# Designing a helical minibinder against a DUF5615 domain-containing protein

The starting design is a 67-residue minibinder that lays two helices against a DUF5615 domain-containing protein from an unclassified Aureispira. All structures and binding effects described here are computed, not measured.

Target sequence: MPHKFIAYRAVDSELIAAMRSNQHEVYYATELDADTSEEALCQKANGERYILLTGDKAFAQELYENQRIQFGLMLVDVREENVHARAKVVLDAIDENQDQLIGNFATVTKQSVRLKVIQGA

Starting design: MLSDEEIRKRLRRMLEANSEIYDALLKEDIKVRKAGDSPENRAAKEILEEEKDAVSEILKRLQKALQ

A model of the two together, with the target as the first chain:
Amino acid sequence: MPHKFIAYRAVDSELIAAMRSNQHEVYYATELDADTSEEALCQKANGERYILLTGDKAFAQELYENQRIQFGLMLVDVREENVHARAKVVLDAIDENQDQLIGNFATVTKQSVRLKVIQGA
Amino acid sequence: MLSDEEIRKRLRRMLEANSEIYDALLKEDIKVRKAGDSPENRAAKEILEEEKDAVSEILKRLQKALQ
């Protein structure tokens, strides 16, 4: 089942291309102009039901702890040098966890996906 | 002798405990990466990555056991 994602901070362009090739809608926030704020992106994710996708550990943790993201949050923490292999890990994680990505903070590693319920969601 | 239901309850508690350990490791990784780039910090980063990998593998095994 396709999902909707907002990709912001430390997301490989190759991952975005691979996700789009697999029917996922990806809003690539690094193409936004200077007028688009983090708060606007969080509001868009929550209001329009996008999973916020990031590779930035500190940003993801801050979003989770301060309940800034309610619909879904995914941190990509895949330690793999090959960019295509990294993308495959993320795509497999999305396919294996589909409905469970909603309402959860998912941390994707090479080994597994940690799911943690977003409080207040 | 434990029932299947009791075994599943124990596995769920183990899953939660390891998820909290992973959360703590993630927070420490964030702190170490903010502390700068020294040989000591580089070694700490590698240890934290290895610990996160190990806990993530435990999470995988627990998740599979609960299926």

On the binder's first helix, Ser19, Tyr22 and Asp23 meet the target's strands around Arg114, while Leu26, Asp29, Ile30 and Arg33 gather around Lys57 on a target helix. On the second helix, Glu49, Lys52 and Asp53 face the target loop bearing Asp77 and Arg79. Farther along, binder Ser56, Leu59 and Gln63 follow the target's surface from Thr109 to Arg114. Each trial mutates the best design so far, called the reference.

Trial 1. Problem: True or false: the L26S variant is predicted to outperform the starting design. Solution: False, it is predicted to fall far short. Binder Leu26, in the first helix, rests against target Lys57 and Leu75, and with serine there the binder cannot be placed reliably. Serine is probably too short to fill this space.

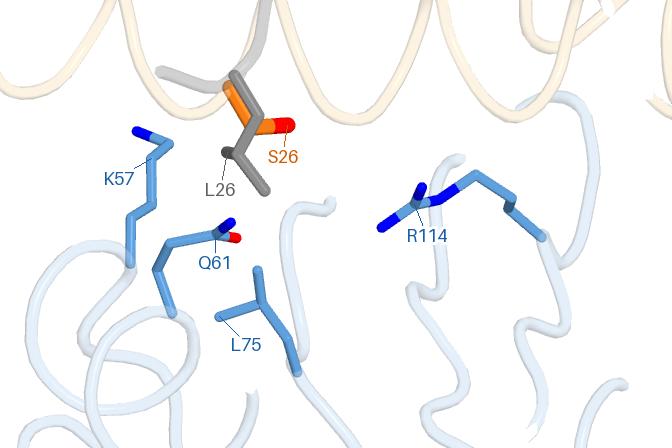
L26S, overlaid on the earlier design's pose, with the old side chain gray, the new one orange, and target Lys57, Gln61, Leu75 and Arg114 blue. The close-ups each come from a single predicted structure, whose polar contacts are dashed; the text follows the consensus of the predictions, so the two can differ.

Trial 2. Problem: If E49D were made, would binding suffer? Solution: No, predicted binding improves. In the second helix, binder Glu49 leans on target Arg79 but lies near the like charge of target Asp77. Aspartate sheds that unfavorable pairing, stays against Arg79 and adds a salt bridge and a backbone hydrogen bond with it. The shorter acid seems to place its charge better for this loop. E49D joins the reference.

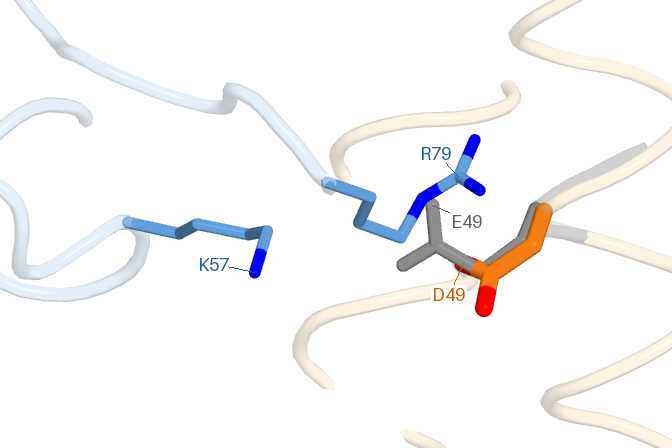
E49D with target Lys57 and Arg79.

Trial 3. Problem: Any binding penalty from K60G? Solution: None; the prediction is a bonus. Binder Lys60, in the second helix, only grazes target Gln111 and Ser112, and the same holds for glycine. The contacts do not explain the gain, and glycine ordinarily makes a helix less stable. K60G is carried forward alongside E49D.

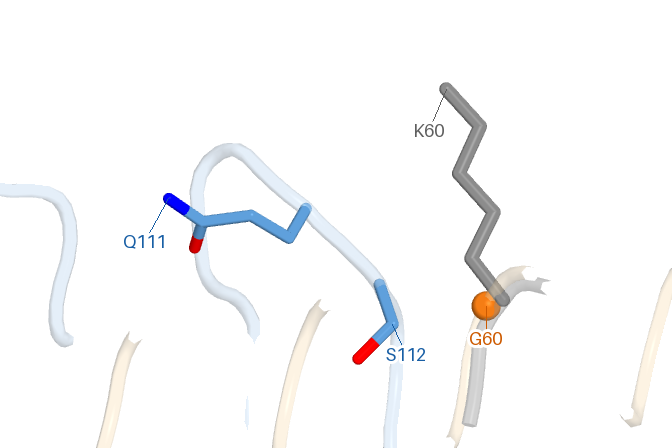
K60G with target Gln111 and Ser112.

Trial 4. Problem: True or false: L59Y would bind better than the reference. Solution: False, the two roughly tie in the prediction. Tyrosine keeps binder Leu59's contact with target Arg114 and hydrogen-bonds to the backbone of target Leu115. Binder Asn18 gains a hydrogen bond to Arg114, but binder Ser19 and Asp23 lose their backbone hydrogen bond and salt bridge to it, and binder Leu26 leaves target Leu75. Gains and losses may cancel, and the reference keeps Leu59.

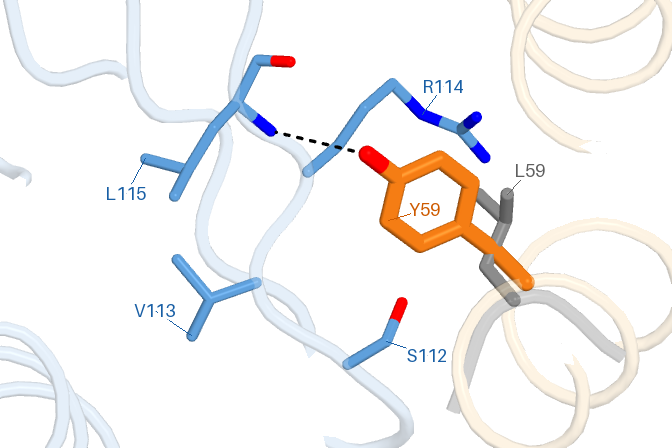
L59Y with target Ser112, Val113, Arg114 and Leu115.

Trial 5. Problem: Would binding suffer if Q63W were made? Solution: Yes, predicted binding suffers badly. Binder Gln63, late in the second helix, hydrogen-bonds to the backbone of target Val113. The tryptophan variant has no dependable bound arrangement. A slim amide suits exposed strand backbone, and a bulky ring plausibly cannot fit in its place. Gln63 stays.

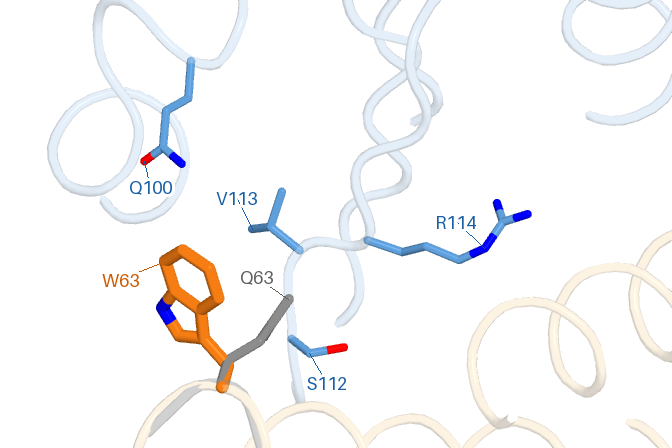
Q63W, overlaid on the earlier design's pose, with target Gln100, Ser112, Val113 and Arg114.

Trial 6. Problem: Does R33E carry a binding penalty? Solution: No, it brings a computed gain. Binder Arg33, in the first helix, holds a positive charge near target Lys57, whereas glutamate forms a salt bridge with it. Turning repulsion into attraction likely accounts for the improvement, even though binder Lys45 now lies near the same lysine. The reference becomes R33E/E49D/K60G.

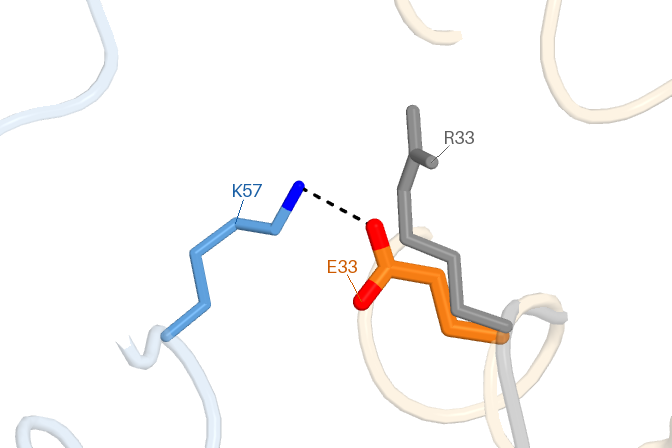
R33E with target Lys57.

Trial 7. Problem: True or false: the K52Y variant would outperform the reference. Solution: False, its predicted binding is far worse. Binder Lys52, in the second helix, forms a salt bridge with target Asp77 while sitting near the positive target residues Lys57 and Arg79. Tyrosine hydrogen-bonds to Asp77 and presses against it and target Arg79 and Thr109. Among other shifts, binder Leu26 and Asp29 lose their packing against target Leu75 and Lys57, respectively. The ring may wedge the binder out of its seat, and it is not kept.

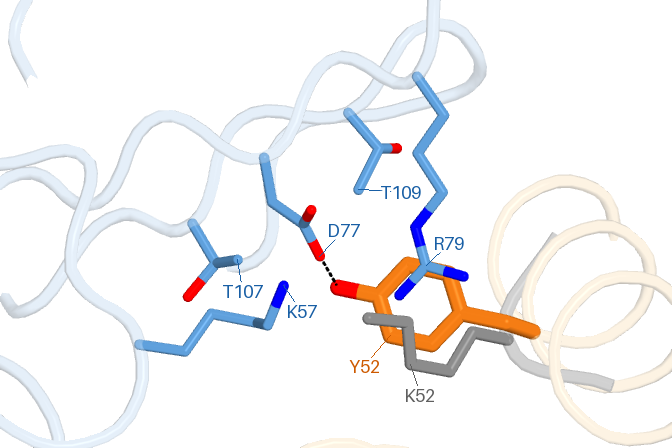
K52Y with target Lys57, Asp77, Arg79, Thr107 and Thr109.

Trial 8. Problem: If K52N were made instead, would binding suffer? Solution: Yes, it is predicted to weaken. Asparagine gives up the salt bridge and scarcely reaches target Asp77, Arg79 and Thr109. Binder Tyr22 gains contact with Thr109, but binder Ser56 loses a hydrogen bond to target Ser112. That disturbance nearby may contribute to the setback. The reference is unchanged.

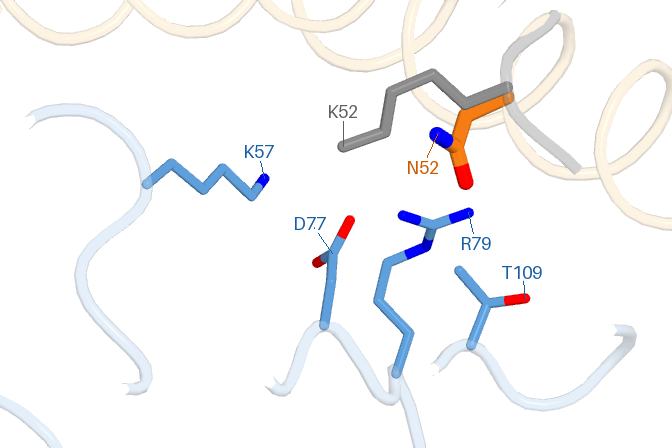
K52N with target Lys57, Asp77, Arg79 and Thr109.

Trial 9. Problem: Any binding penalty from E33D? Solution: None is predicted, and no bonus either. Like glutamate, aspartate at binder position 33 forms a salt bridge with target Lys57. Charge seems to matter more than length here, perhaps because the flexible lysine can reach either acid. Glu33 stays.

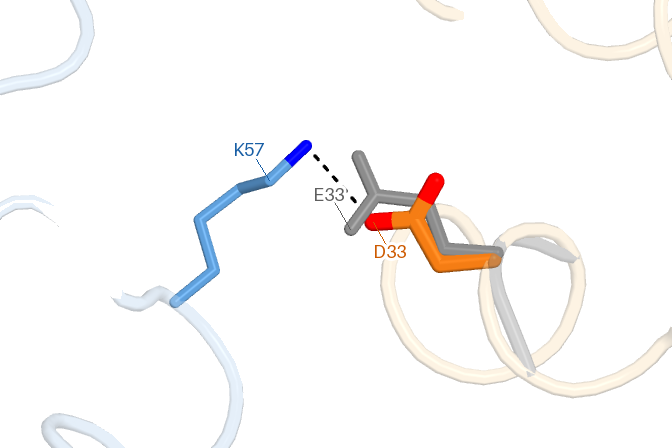
E33D with target Lys57.

Trial 10. Problem: True or false: E20D would beat the reference at binding. Solution: False, the computed result is about even. Binder Glu20, in the first helix, only brushes target Lys116, and aspartate makes no lasting contact. There appears to be little to lose at this fringe position, and the reference stands.

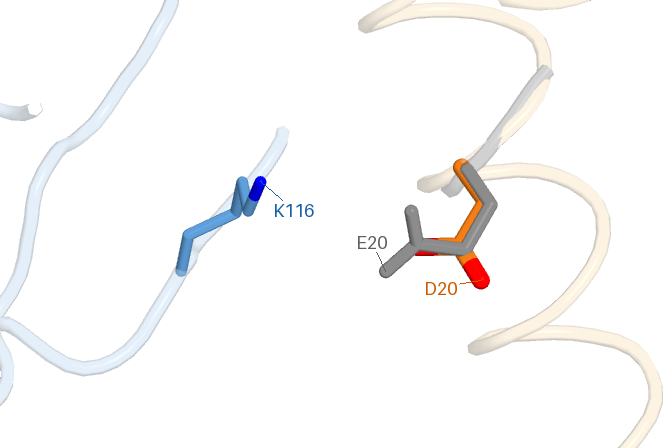
E20D with target Lys116.

Trial 11. Problem: If I30L were made, would binding suffer? Solution: Yes, modelled binding declines. Both side chains at binder position 30 sit against Lys57, Ala58 and Gln61 on the target helix. With leucine, however, binder Leu26 parts from target Leu75, and binder Asp29 no longer nestles against Lys57. Moving the side chain's branch point may nudge these neighbors out of place. Ile30 is retained.

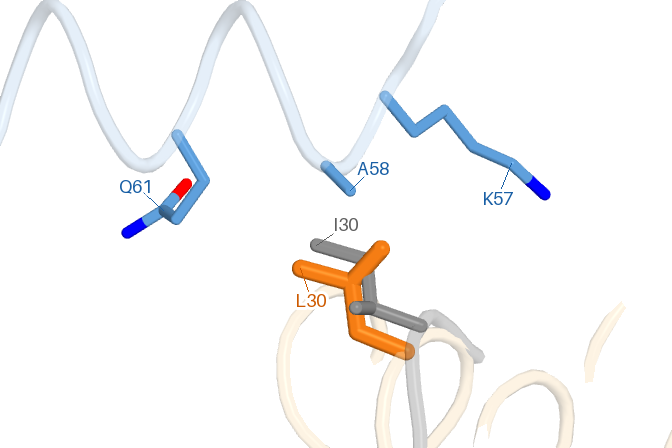
I30L with target Lys57, Ala58 and Gln61.

Trial 12. Problem: Is there a binding penalty for D29P? Solution: Yes, a large one is predicted. Binder Asp29 lies against target Lys57 and pairs with its charge, while proline holds no steady contact. Binder Glu33 also loses its bridge to Lys57, and binder Ile30 its contact with target Gln61. Proline lacks the backbone NH that a helix needs and probably distorts this stretch. New contacts elsewhere, including a salt bridge from binder Glu46 to target Arg79, do not compensate. Asp29 stays.

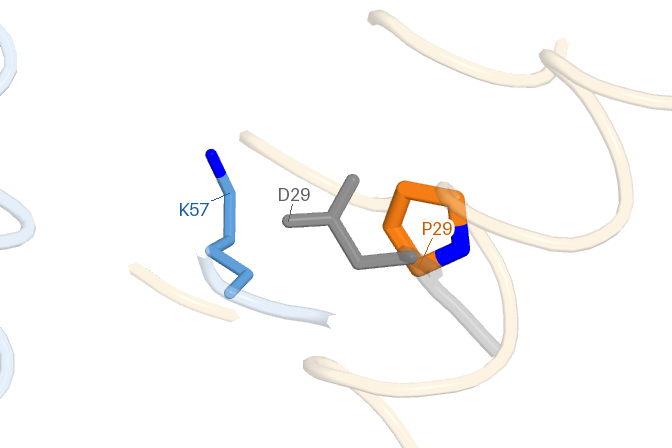
D29P with target Lys57.

Trial 13. Problem: True or false: the K27S variant would outperform the reference. Solution: False, they are expected to bind about equally. Binder Lys27, in the first helix, touches target Gln61 and forms a salt bridge with target Glu65, and serine keeps neither contact. The bridge may be worth little because water competes for both charges. The reference keeps Lys27.

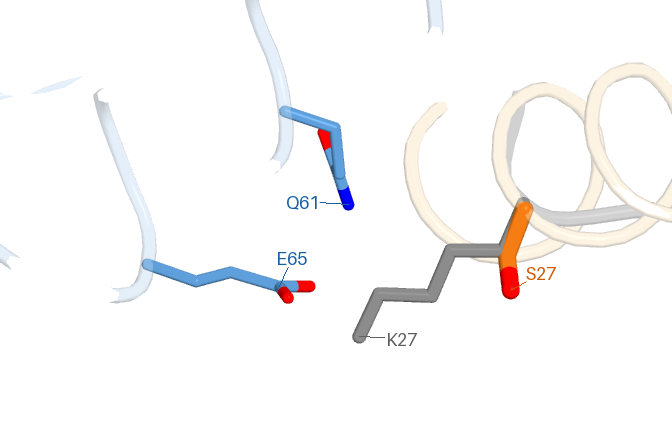
K27S with target Gln61 and Glu65.

Trial 14. Problem: Would binding suffer with L26Q? Solution: No, it is predicted to hold steady. Glutamine loses binder Leu26's contact with target Leu75 but still lies along target Lys57, and binder Ser19 gains a hydrogen bond to target Arg114. Set beside L26S, this suggests that reach matters more here than a purely hydrophobic side chain. Leu26 remains.

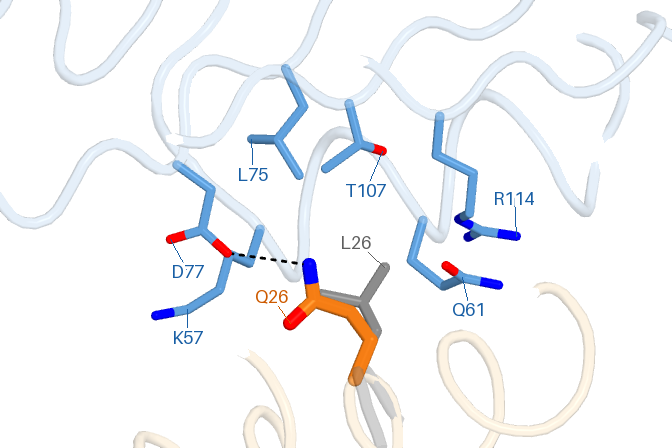
L26Q with target Lys57, Gln61, Leu75, Asp77, Thr107 and Arg114.

Trial 15. Problem: Any binding penalty from D53V? Solution: Yes, the prediction shows one. Binder Asp53, in the second helix, forms a salt bridge with target Arg79 and rests on target Gln111. Valine preserves only the Gln111 contact, so the missing charge pair is the likely cost. Asp53 is kept.

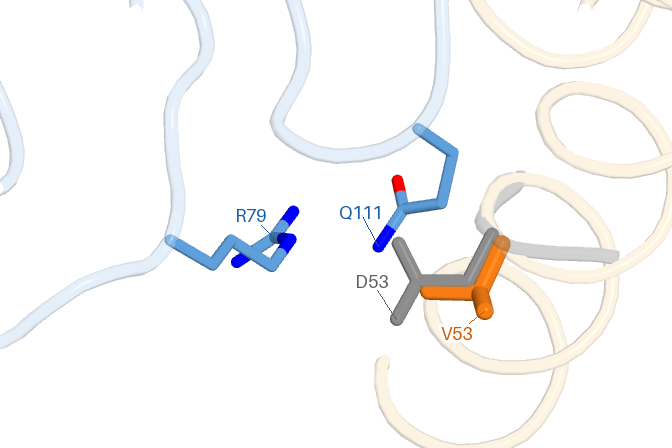
D53V with target Arg79 and Gln111.

Trial 16. Problem: True or false: K52A would bind better than the reference. Solution: False, the prediction is roughly a tie. Alanine removes both binder Lys52's bridge to target Asp77 and its repulsion from target Lys57 and Arg79. Among other changes, Lys57 now pairs with binder Asp49 in place of binder Glu33. The attraction and repulsion of Lys52 may nearly balance, so losing its bridge cannot alone explain K52Y or K52N. The reference is unchanged.

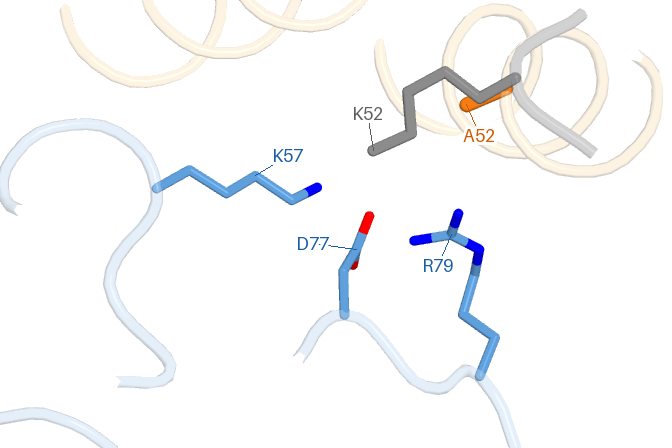
K52A with target Lys57, Asp77 and Arg79.

Trial 17. Problem: If E57S were made, would binding suffer? Solution: No, computed binding stays about level. Binder Glu57, in the second helix, touches target Gln111, and serine does too. This contact apparently needs neither length nor charge. Glu57 stays.

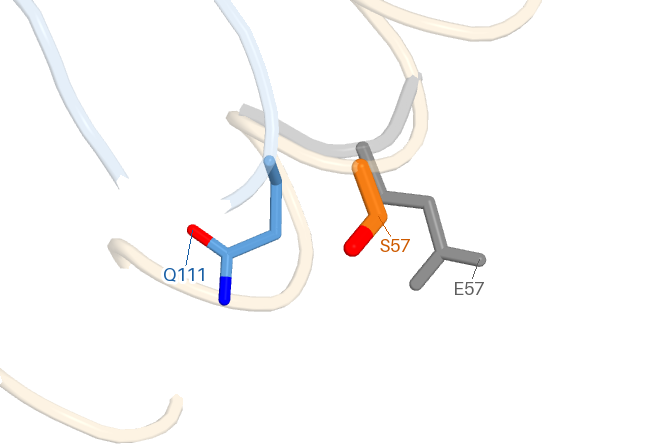
E57S with target Gln111.

The best design overall is R33E/E49D/K60G. It has a confidently modelled interface and ranks far above the start in predicted binding.

Final design: MLSDEEIRKRLRRMLEANSEIYDALLKEDIKVEKAGDSPENRAAKEILDEEKDAVSEILGRLQKALQ

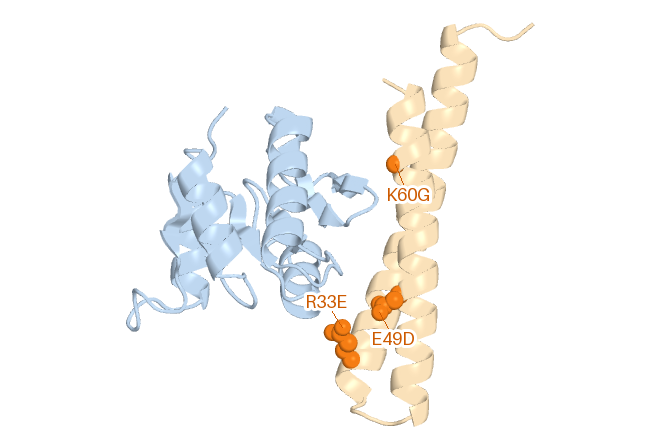
The whole final complex, with the target pale blue, the binder pale orange and the changes R33E/E49D/K60G shown as orange spheres.

Against this target, the predictions favor acids facing its Lys57 and Arg79. On the binder, that means Asp29 and either acid at position 33 for the lysine, and aspartates at 49 and 53 for the arginine. They also favor binder Ile30 against the target helix, a side chain with the reach of leucine or glutamine at 26, and Gln63 beside the target's strand backbone. Glycine is preferred to lysine at 60, for reasons the contacts leave open. Binder Ser19, Tyr22, Asp23 and Ser56 hold the target's strands in the model, though no trial tests them directly.

Binder positions 20, 27, 57 and 59 tolerate the substitutions tried, and 52 tolerates alanine. The predictions weigh most heavily against serine at 26, proline at 29 and the bulky rings of tyrosine at 52 and tryptophan at 63. They also disfavor leucine at 30, asparagine at 52 and trading the acid at 53 for valine.